# Designing a nanobody against zeaxanthin glucosyl transferase

The target is zeaxanthin glucosyl transferase from Cyanophyceae.

Target sequence: MYESVNAAHSRYANLVITHAGMNTVMESLSQAVPMVAIPIAIDQPGIAARIAWTGVGKVVPLSRLGTPMLREAIIEVLTQESYQANAARSQQALQEAGGVSRAVDIIEQAISIGD

Starting nanobody, numbered sequentially along the chain: QVQLQESGGGLVQAGGSLRLSCAASGSTSGILLMGWYRQAPGKQRELLASIWSDGGTYYADSVKDRFTISRDNAKNTVYLQINSLKPEDTAVYYCNSLKLMGGGILQMYWGQGTQVTVSS

Structure prediction before any mutation:
């Protein structure tokens, strides 16, 4: 069975606001949807840093989260073309790797092995 | 599901004005932001103005002194007053909404658009 992610919700999105969880990020990129990331758990700052570095989204730190900062991030991602273009590049890379399900499986296996 | 219905477009002479309306219906709980975009032929869709559920506004620099966004909370309707229109404002104008779906996921909904044509 192949529907372990919220693919239907992601397909309607032009923007995803996320806690930078791996499954949500990978599903958003599989649909070429840029994001605003608000990392909450201590292990999510690494995923958020990669979001910022690849240019697929804007990161808003939880410690500085406020209405003005979140609104600015949303407007920036909605208006700057680079976010969408970089999400499309990431979508292509995911397709070449065999899709979201395969990429998630490989990462989960690596986490289990790499401890 | 959110349905968005635009109205108020049409043909207008340069220097004229129009008031666009966008009524939201359906599952409107959780809408955080409504806004207006436009798309001219051969150009990318651009955000013009947005209004947050608490009334805060955003305007693109290109239109901020000519366009005014407002809302009627009782009717779930936003308006765009577009003044001092120029031929380069000719475009399809789209309403959109940004709705919180839970789990940190936001989805945008779009209307079908209304044509604004400004003759010189």
């Amino acid at each position: 069975m192949y529907e372990s992610v919220n693919a239907a919700h992601s397909r309607y999105a032009n923007l995803v606001i996320t806690h930078a969880g791996m499954n949500t990020v990978m599903e958003s990129l599989s649909q070429a949807v840029p994001m605003v990331a608000i990392p909450i758990a201590i292990d999510q700052p690494g995923i958020a840093a990669r979001i910022a570095w690849t240019g697929v989204g804007k990161v808003v730190p939880l410690s500085r989260l406020g209405t003005p900062m979140l609104r600015e991030a949303i407007i920036e991602v909605l208006t700057q073309e680079s976010y969408q273009a970089n999400a499309a590049r990431s979508q292509q890379a995911l397709q070449e790797a065999g899709g979201v399900s395969r990429a998630v499986d490989i990462i989960e296996q690596a986490i289990s092995i790499g401890d | 599901q959110v349905q968005l219905q635009e109205s108020g477009g049409g043909l207008v002479q340069a220097g004229g004005s129009l008031r666009l309306s966008c009524a939201a219906s359906g599952s409107t709980s959780g809408i955080l932001l409504m806004g207006w975009y436009r798309q001219a032929p051969g150009k990318q869709r651009e955000l013009l103005a947005s209004i947050w559920s608490d009334g805060g506004t955003y305007y693109a620099d290109s239109v901020k002194d000519r366009f005014t966004i407002s809302r009627d909370n009782a009717k779930n309707t936003v308006y765009l007053q577009i003044n001092s229109l120029k031929p380069e404002d000719t475009a399809v104008y789209y309403c959109n909404s940004l709705k919180l779906m839970g789990g940190g996921i936001l989805q945008m909904y779009w209307g079908q658009g209304t044509q604004v044509t400004v003759s010189s």

Every structure and outcome here comes from computational prediction rather than measurement.

## 1. p.Gly104Phe

Gly104, in the binder's CDR3 loop, only grazes target Ile17 and Thr18. Before p.Gly104Phe goes on an order sheet, does it hurt binding?

Prediction: No, it is essentially neutral, and the starting design remains the reference, the best so far. Phe104 rests against target Ile17 and forms a backbone hydrogen bond with it, yet these contacts bring no clear benefit.

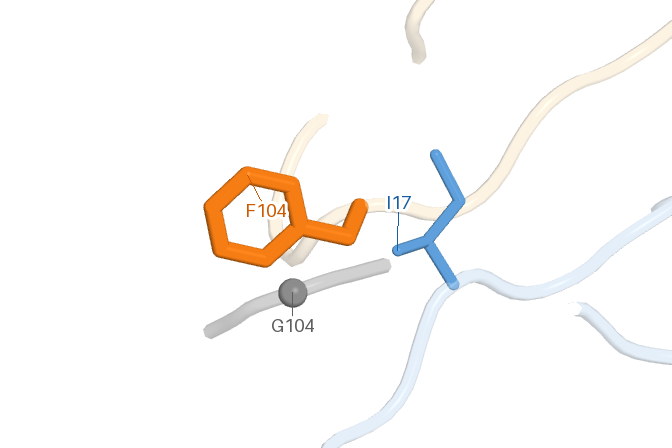
The p.Gly104Phe site, with the old residue in gray, the new one in orange and target Ile17 in blue. Here and below, any dashes link polar atoms that lie close in one sampled model; a bond that most other predictions lack is treated as absent in the text.

## 2. p.Met101Tyr

Met101 in CDR3 brushes target His9. Does p.Met101Tyr strengthen or weaken the complex?

Prediction: It strengthens it, and this design becomes the reference. Tyr101 packs against target His9, probably because a flat aromatic ring meets histidine better than flexible methionine does.

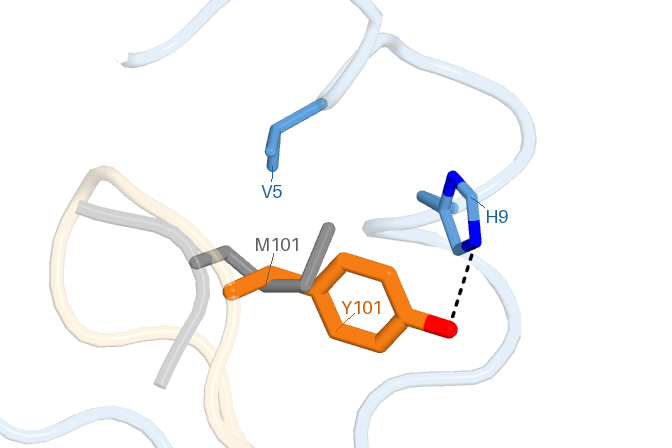
The p.Met101Tyr site with target Val5 and His9.

## 3. p.Gly104Ala

In the new reference, binder Gly104 shares a backbone hydrogen bond with target Ile17. Can you tell whether p.Gly104Ala improves or worsens binding?

Prediction: It worsens it greatly. No reliable pose emerges. With Tyr101 present, the loop may need glycine's small size or backbone freedom, although the starting loop tolerates phenylalanine.

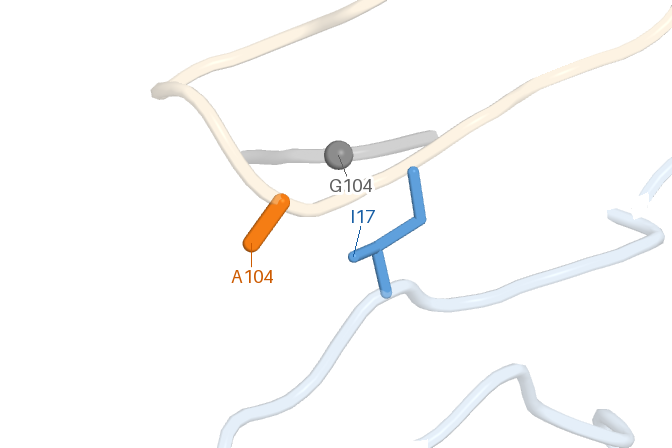
The p.Gly104Ala site with target Ile17.

## 4. p.Ile105Asn

Ile105 in CDR3 lies against target Val5 and Ala13. Would p.Ile105Asn hurt binding?

Prediction: Yes, binding suffers. Asn105 touches target His9, Ser10 and Ala13 but leaves Val5. A polar amide is probably a poor substitute for isoleucine on this partly hydrophobic patch.

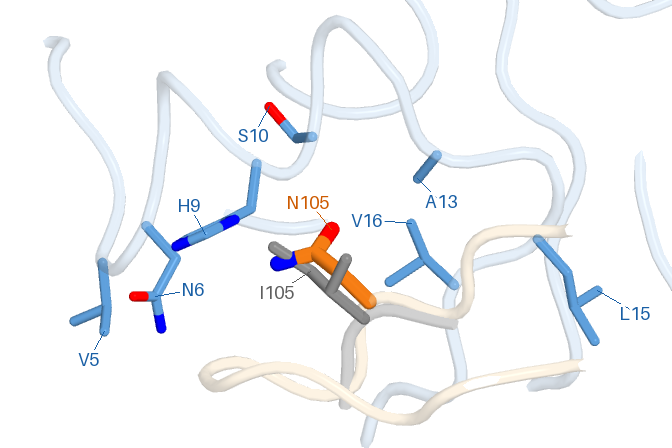
The p.Ile105Asn site with target residues including Val5, His9, Ser10 and Ala13.

## 5. p.Gly104Ile

Binder Gly104 holds target Ile17 through its backbone. Does adding a branched side chain with p.Gly104Ile strengthen or weaken the complex?

Prediction: It weakens it sharply. The binder cannot be placed with confidence. Branching close to the backbone may restrict a bend that this reference needs.

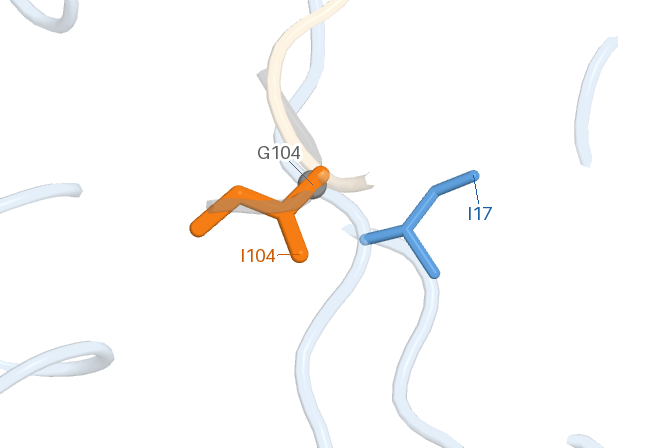
The p.Gly104Ile site with target Ile17.

## 6. p.Asp54Glu

Asp54 in CDR2 forms a salt bridge with target Arg71. Does p.Asp54Glu, which preserves the charge, improve or worsen binding?

Prediction: It worsens it greatly. Glu54 hardly contacts target Arg71, and the bridge is gone. The extra methylene probably carries the carboxylate out of position.

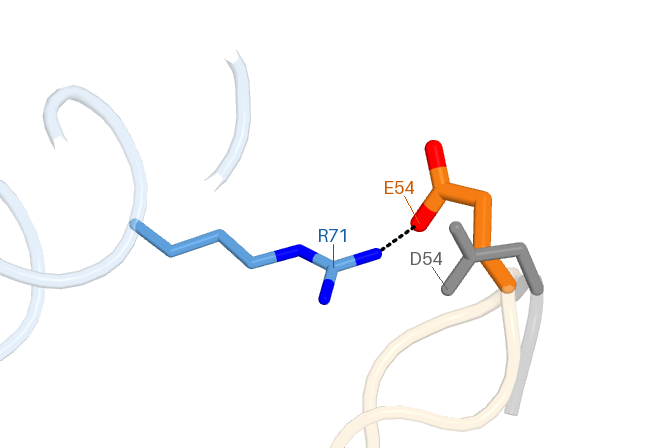
The p.Asp54Glu site with target Arg71.

## 7. p.Leu106Ile

Leu106 in CDR3 pairs its backbone with target strand residues Asn14 and Leu15, and packs against Leu15 and Ile17. Is p.Leu106Ile harmful to binding?

Prediction: Yes, binding declines. Ile106 keeps those interactions and also reaches target Ile74, so the contacts do not explain the loss.

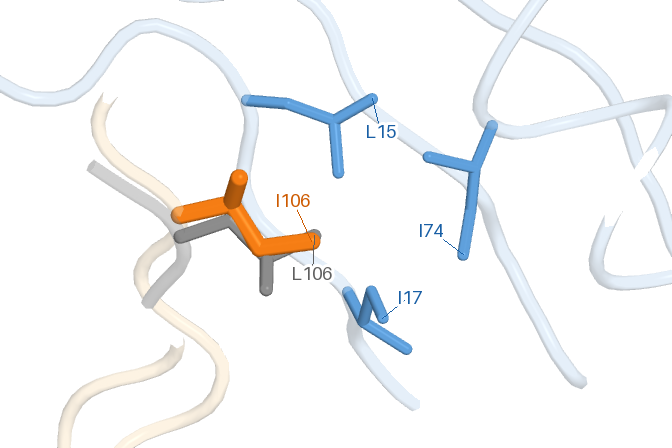
The p.Leu106Ile site with target Leu15, Ile17 and Ile74.

## 8. p.Gln107His

Gln107 in CDR3 leans on target Tyr12. Does p.Gln107His make the complex stronger or weaker?

Prediction: Much weaker. His107 touches target His9, Tyr12 and Ala13 and hydrogen-bonds to the His9 backbone. These added contacts leave the drop unexplained.

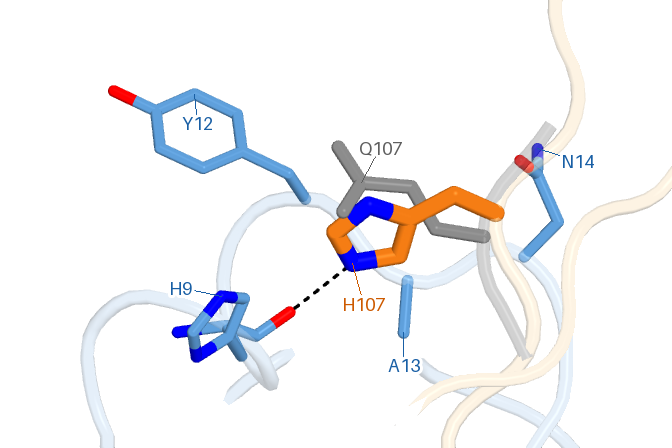
The p.Gln107His site with target His9, Tyr12, Ala13 and Asn14.

## 9. p.Gly104His

Binder Gly104 bonds to the main chain of target Ile17. Can you tell whether p.Gly104His improves or worsens binding?

Prediction: It worsens it severely. The bond survives, and binder Leu106 gains contact with target Ile74. The contacts offer no explanation, though a side chain here may strain this version of the loop.

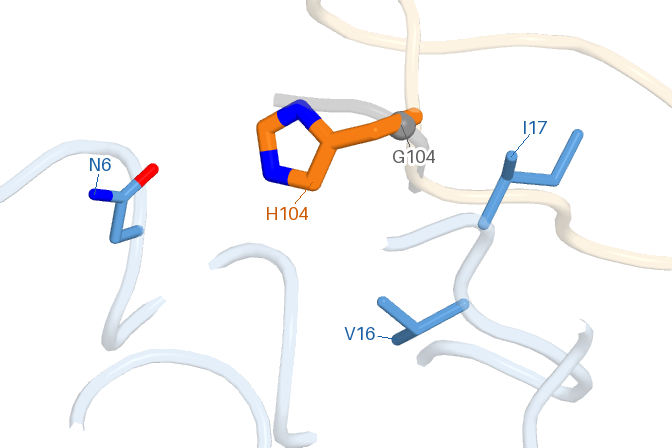
The p.Gly104His site with target Asn6, Val16 and Ile17.

## 10. p.Tyr101Asp

Binder Tyr101 sits against target His9. Before you order p.Tyr101Asp, does it hurt binding?

Prediction: Yes, badly. There is no dependable pose to inspect. Short, charged aspartate presumably cannot supply the broad packing surface of the ring.

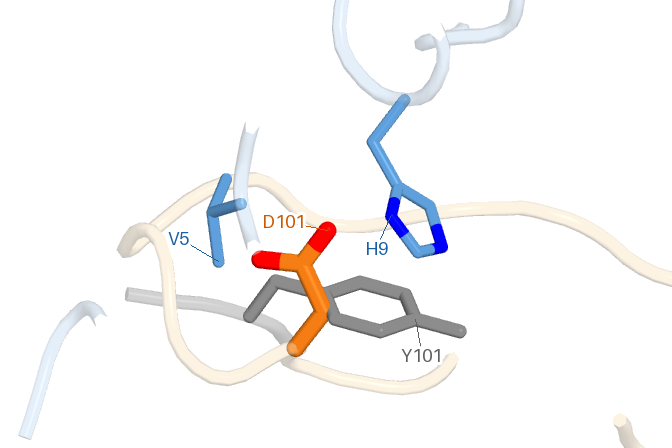
The p.Tyr101Asp variant laid onto the earlier design's pose, with target Val5 and His9.

## 11. p.Met108Asn

Met108 in CDR3 contacts target Asn14 and Leu78, and its backbone hydrogen-bonds to Asn14. Does p.Met108Asn strengthen or weaken the complex?

Prediction: It weakens it greatly. The binder's placement becomes uncertain. Asparagine is probably too short and polar to replace methionine against target Leu78.

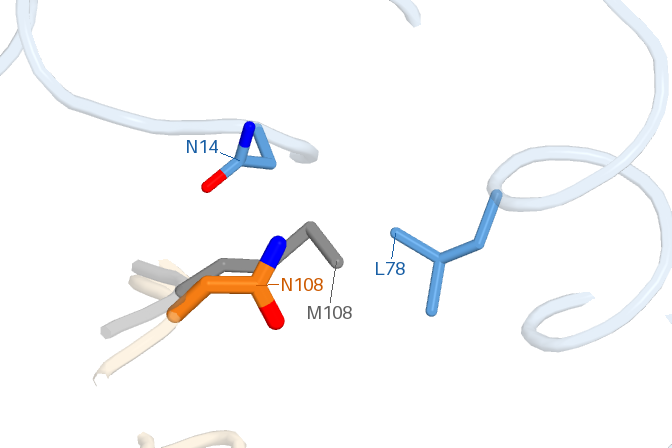
The p.Met108Asn site with target Asn14 and Leu78.

## 12. p.Trp52Phe

Trp52 in CDR2 covers Arg71, Ile74 and Ile75 on a target helix. Is binding better or worse with p.Trp52Phe?

Prediction: Worse. Phe52 touches the same residues, but binder Leu98 loses target Leu78, and binder Tyr101 loses target His9. The smaller ring may shift how the whole nanobody sits.

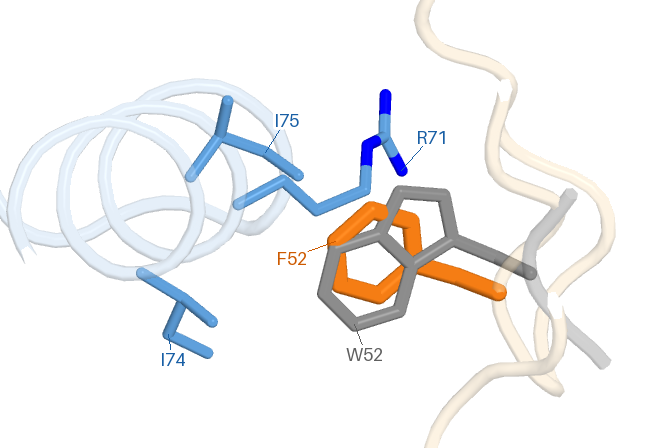
The p.Trp52Phe site with target Arg71, Ile74 and Ile75.

## 13. p.Leu106Ala

Binder Leu106 nestles against target Leu15 and Ile17. Does trimming it with p.Leu106Ala hurt binding?

Prediction: Yes, binding suffers. Ala106 keeps the backbone bonds to target Asn14 and Leu15 and still touches Leu15, but loses Ile17. Binder Leu47 gains target Ile75. Since isoleucine also falls short, leucine's shape as well as its size seems to matter.

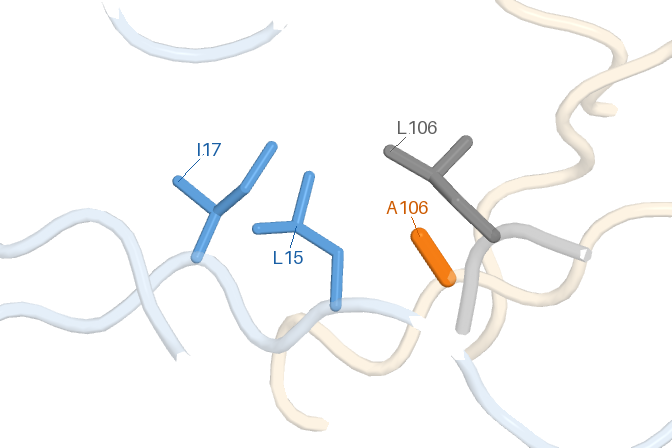
The p.Leu106Ala site with target Leu15 and Ile17.

## 14. p.Gly104Tyr

Binder Gly104 meets target Ile17 backbone to backbone. Does p.Gly104Tyr strengthen or weaken the complex?

Prediction: It weakens it sharply. No trustworthy pose results. The similar phenylalanine is neutral alongside binder Met101, which suggests that tolerance here depends on the rest of the loop.

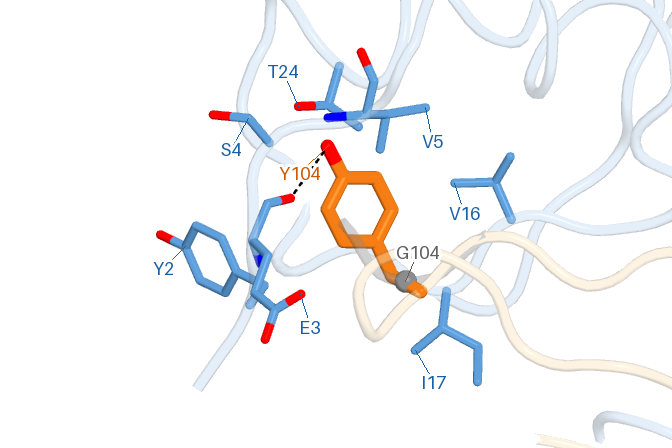
The p.Gly104Tyr site with target residues including Val5, Val16 and Ile17.

## 15. p.Gln107Asn

Binder Gln107 rests on target Tyr12. Can you tell whether the shorter amide of p.Gln107Asn improves or worsens binding?

Prediction: It worsens it greatly. The complex has no convincing arrangement. Together with the histidine result, this hints that glutamine's reach and flexibility matter beyond its polarity.

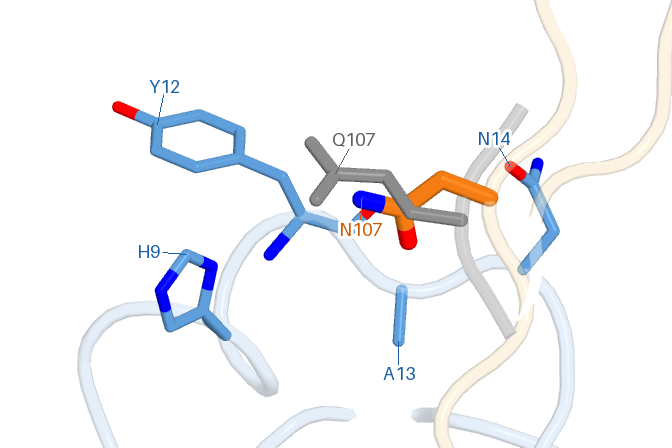
The p.Gln107Asn site with target His9, Tyr12, Ala13 and Asn14.

## 16. p.Leu100Ala

Leu100 in CDR3 makes no lasting contact with the target. Would p.Leu100Ala hurt binding?

Prediction: No, it helps, and this design, which retains Tyr101, becomes the reference. Ala100 has no consistent target partner either, so contacts cannot explain the gain. A smaller side chain might let the loop settle more easily.

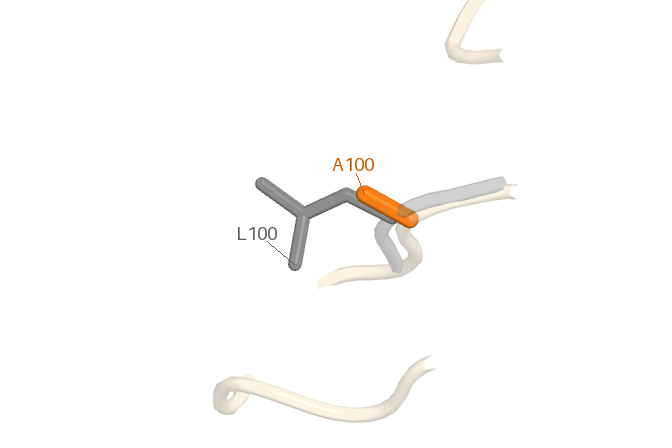
The p.Leu100Ala site, with no target residue near enough to draw.

## 17. p.Tyr58Ser

Tyr58 in CDR2 lies against target Ile75. Does p.Tyr58Ser strengthen or weaken the complex?

Prediction: It strengthens it, and the mutation joins the reference. Ser58 has no persistent target contact, while binder Leu106 now reaches target Ile74. Removing the bulky ring may allow a closer fit elsewhere.

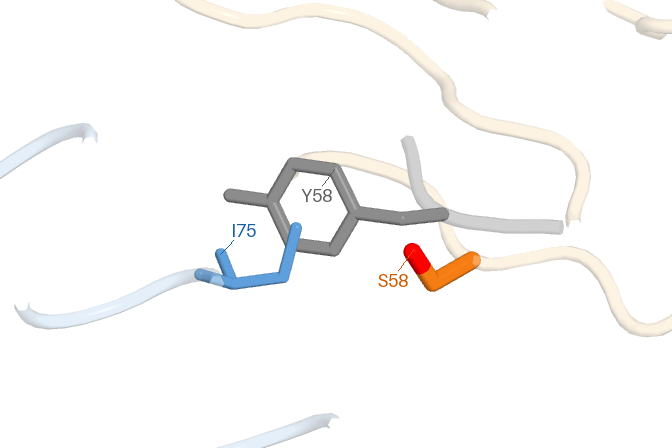
The p.Tyr58Ser site with target Ile75.

## 18. p.Gln107His

With Ala100 and Ser58 in place, binder Gln107 still touches target Tyr12. Does p.Gln107His improve or worsen binding in this setting?

Prediction: It worsens it, so glutamine stays. His107 packs against target Tyr12 and hydrogen-bonds to its backbone and to target Asn14. Again, the contacts do not account for the loss.

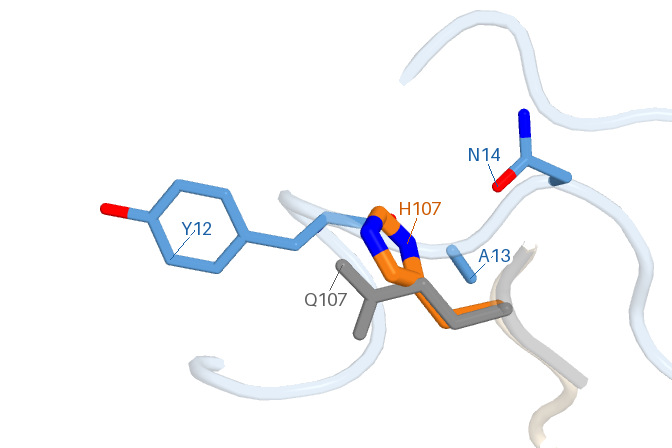
The p.Gln107His site with target Tyr12, Ala13 and Asn14.

## What the target wants from a binder

The best design carries p.Tyr58Ser/p.Leu100Ala/p.Met101Tyr. Its predicted binding is far better than that of the starting nanobody, with moderate confidence in the modelled interface.

Final sequence: QVQLQESGGGLVQAGGSLRLSCAASGSTSGILLMGWYRQAPGKQRELLASIWSDGGTSYADSVKDRFTISRDNAKNTVYLQINSLKPEDTAVYYCNSLKAYGGGILQMYWGQGTQVTVSS

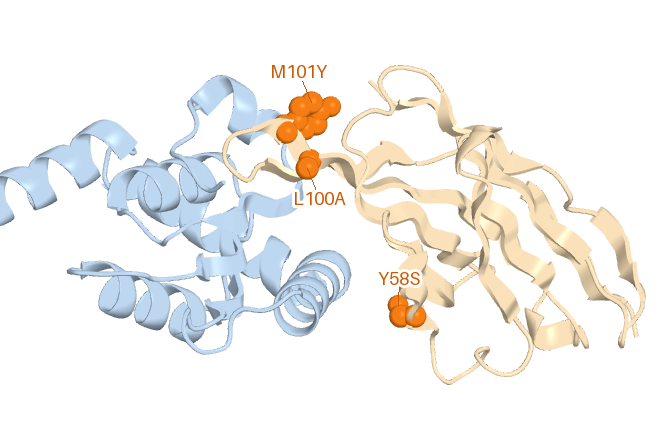
The final complex, with the target pale blue, the binder pale orange and side chains that differ from the start as orange spheres.

The predictions favor a CDR3 whose backbone hydrogen-bonds to the target strand from Asn14 to Ile17, through binder Gly104, Leu106 and Met108. Around it, they favor aromatic Tyr101 near target His9, hydrophobic Ile105 by target Ala13, and the long amide of Gln107 on target Tyr12. Leucine at 106 suits target Leu15 and Ile17, while nonpolar Met108 and Leu98 cover target Leu78.

On the target helix bearing Arg71, Ile74 and Ile75, they favor the large ring of binder Trp52 and the short acid of Asp54, with framework Leu47 touching target Ile75 and Thr79. Small residues do better at binder positions 58 and 100, even without touching the target.

The predictions argue against replacing Gly104 once Tyr101 is present, and against short polar residues at binder positions 101, 105 and 108. Even conservative mutations at 52, 54, 106 and 107 reduce predicted binding, and extra contacts alone do not make a better design.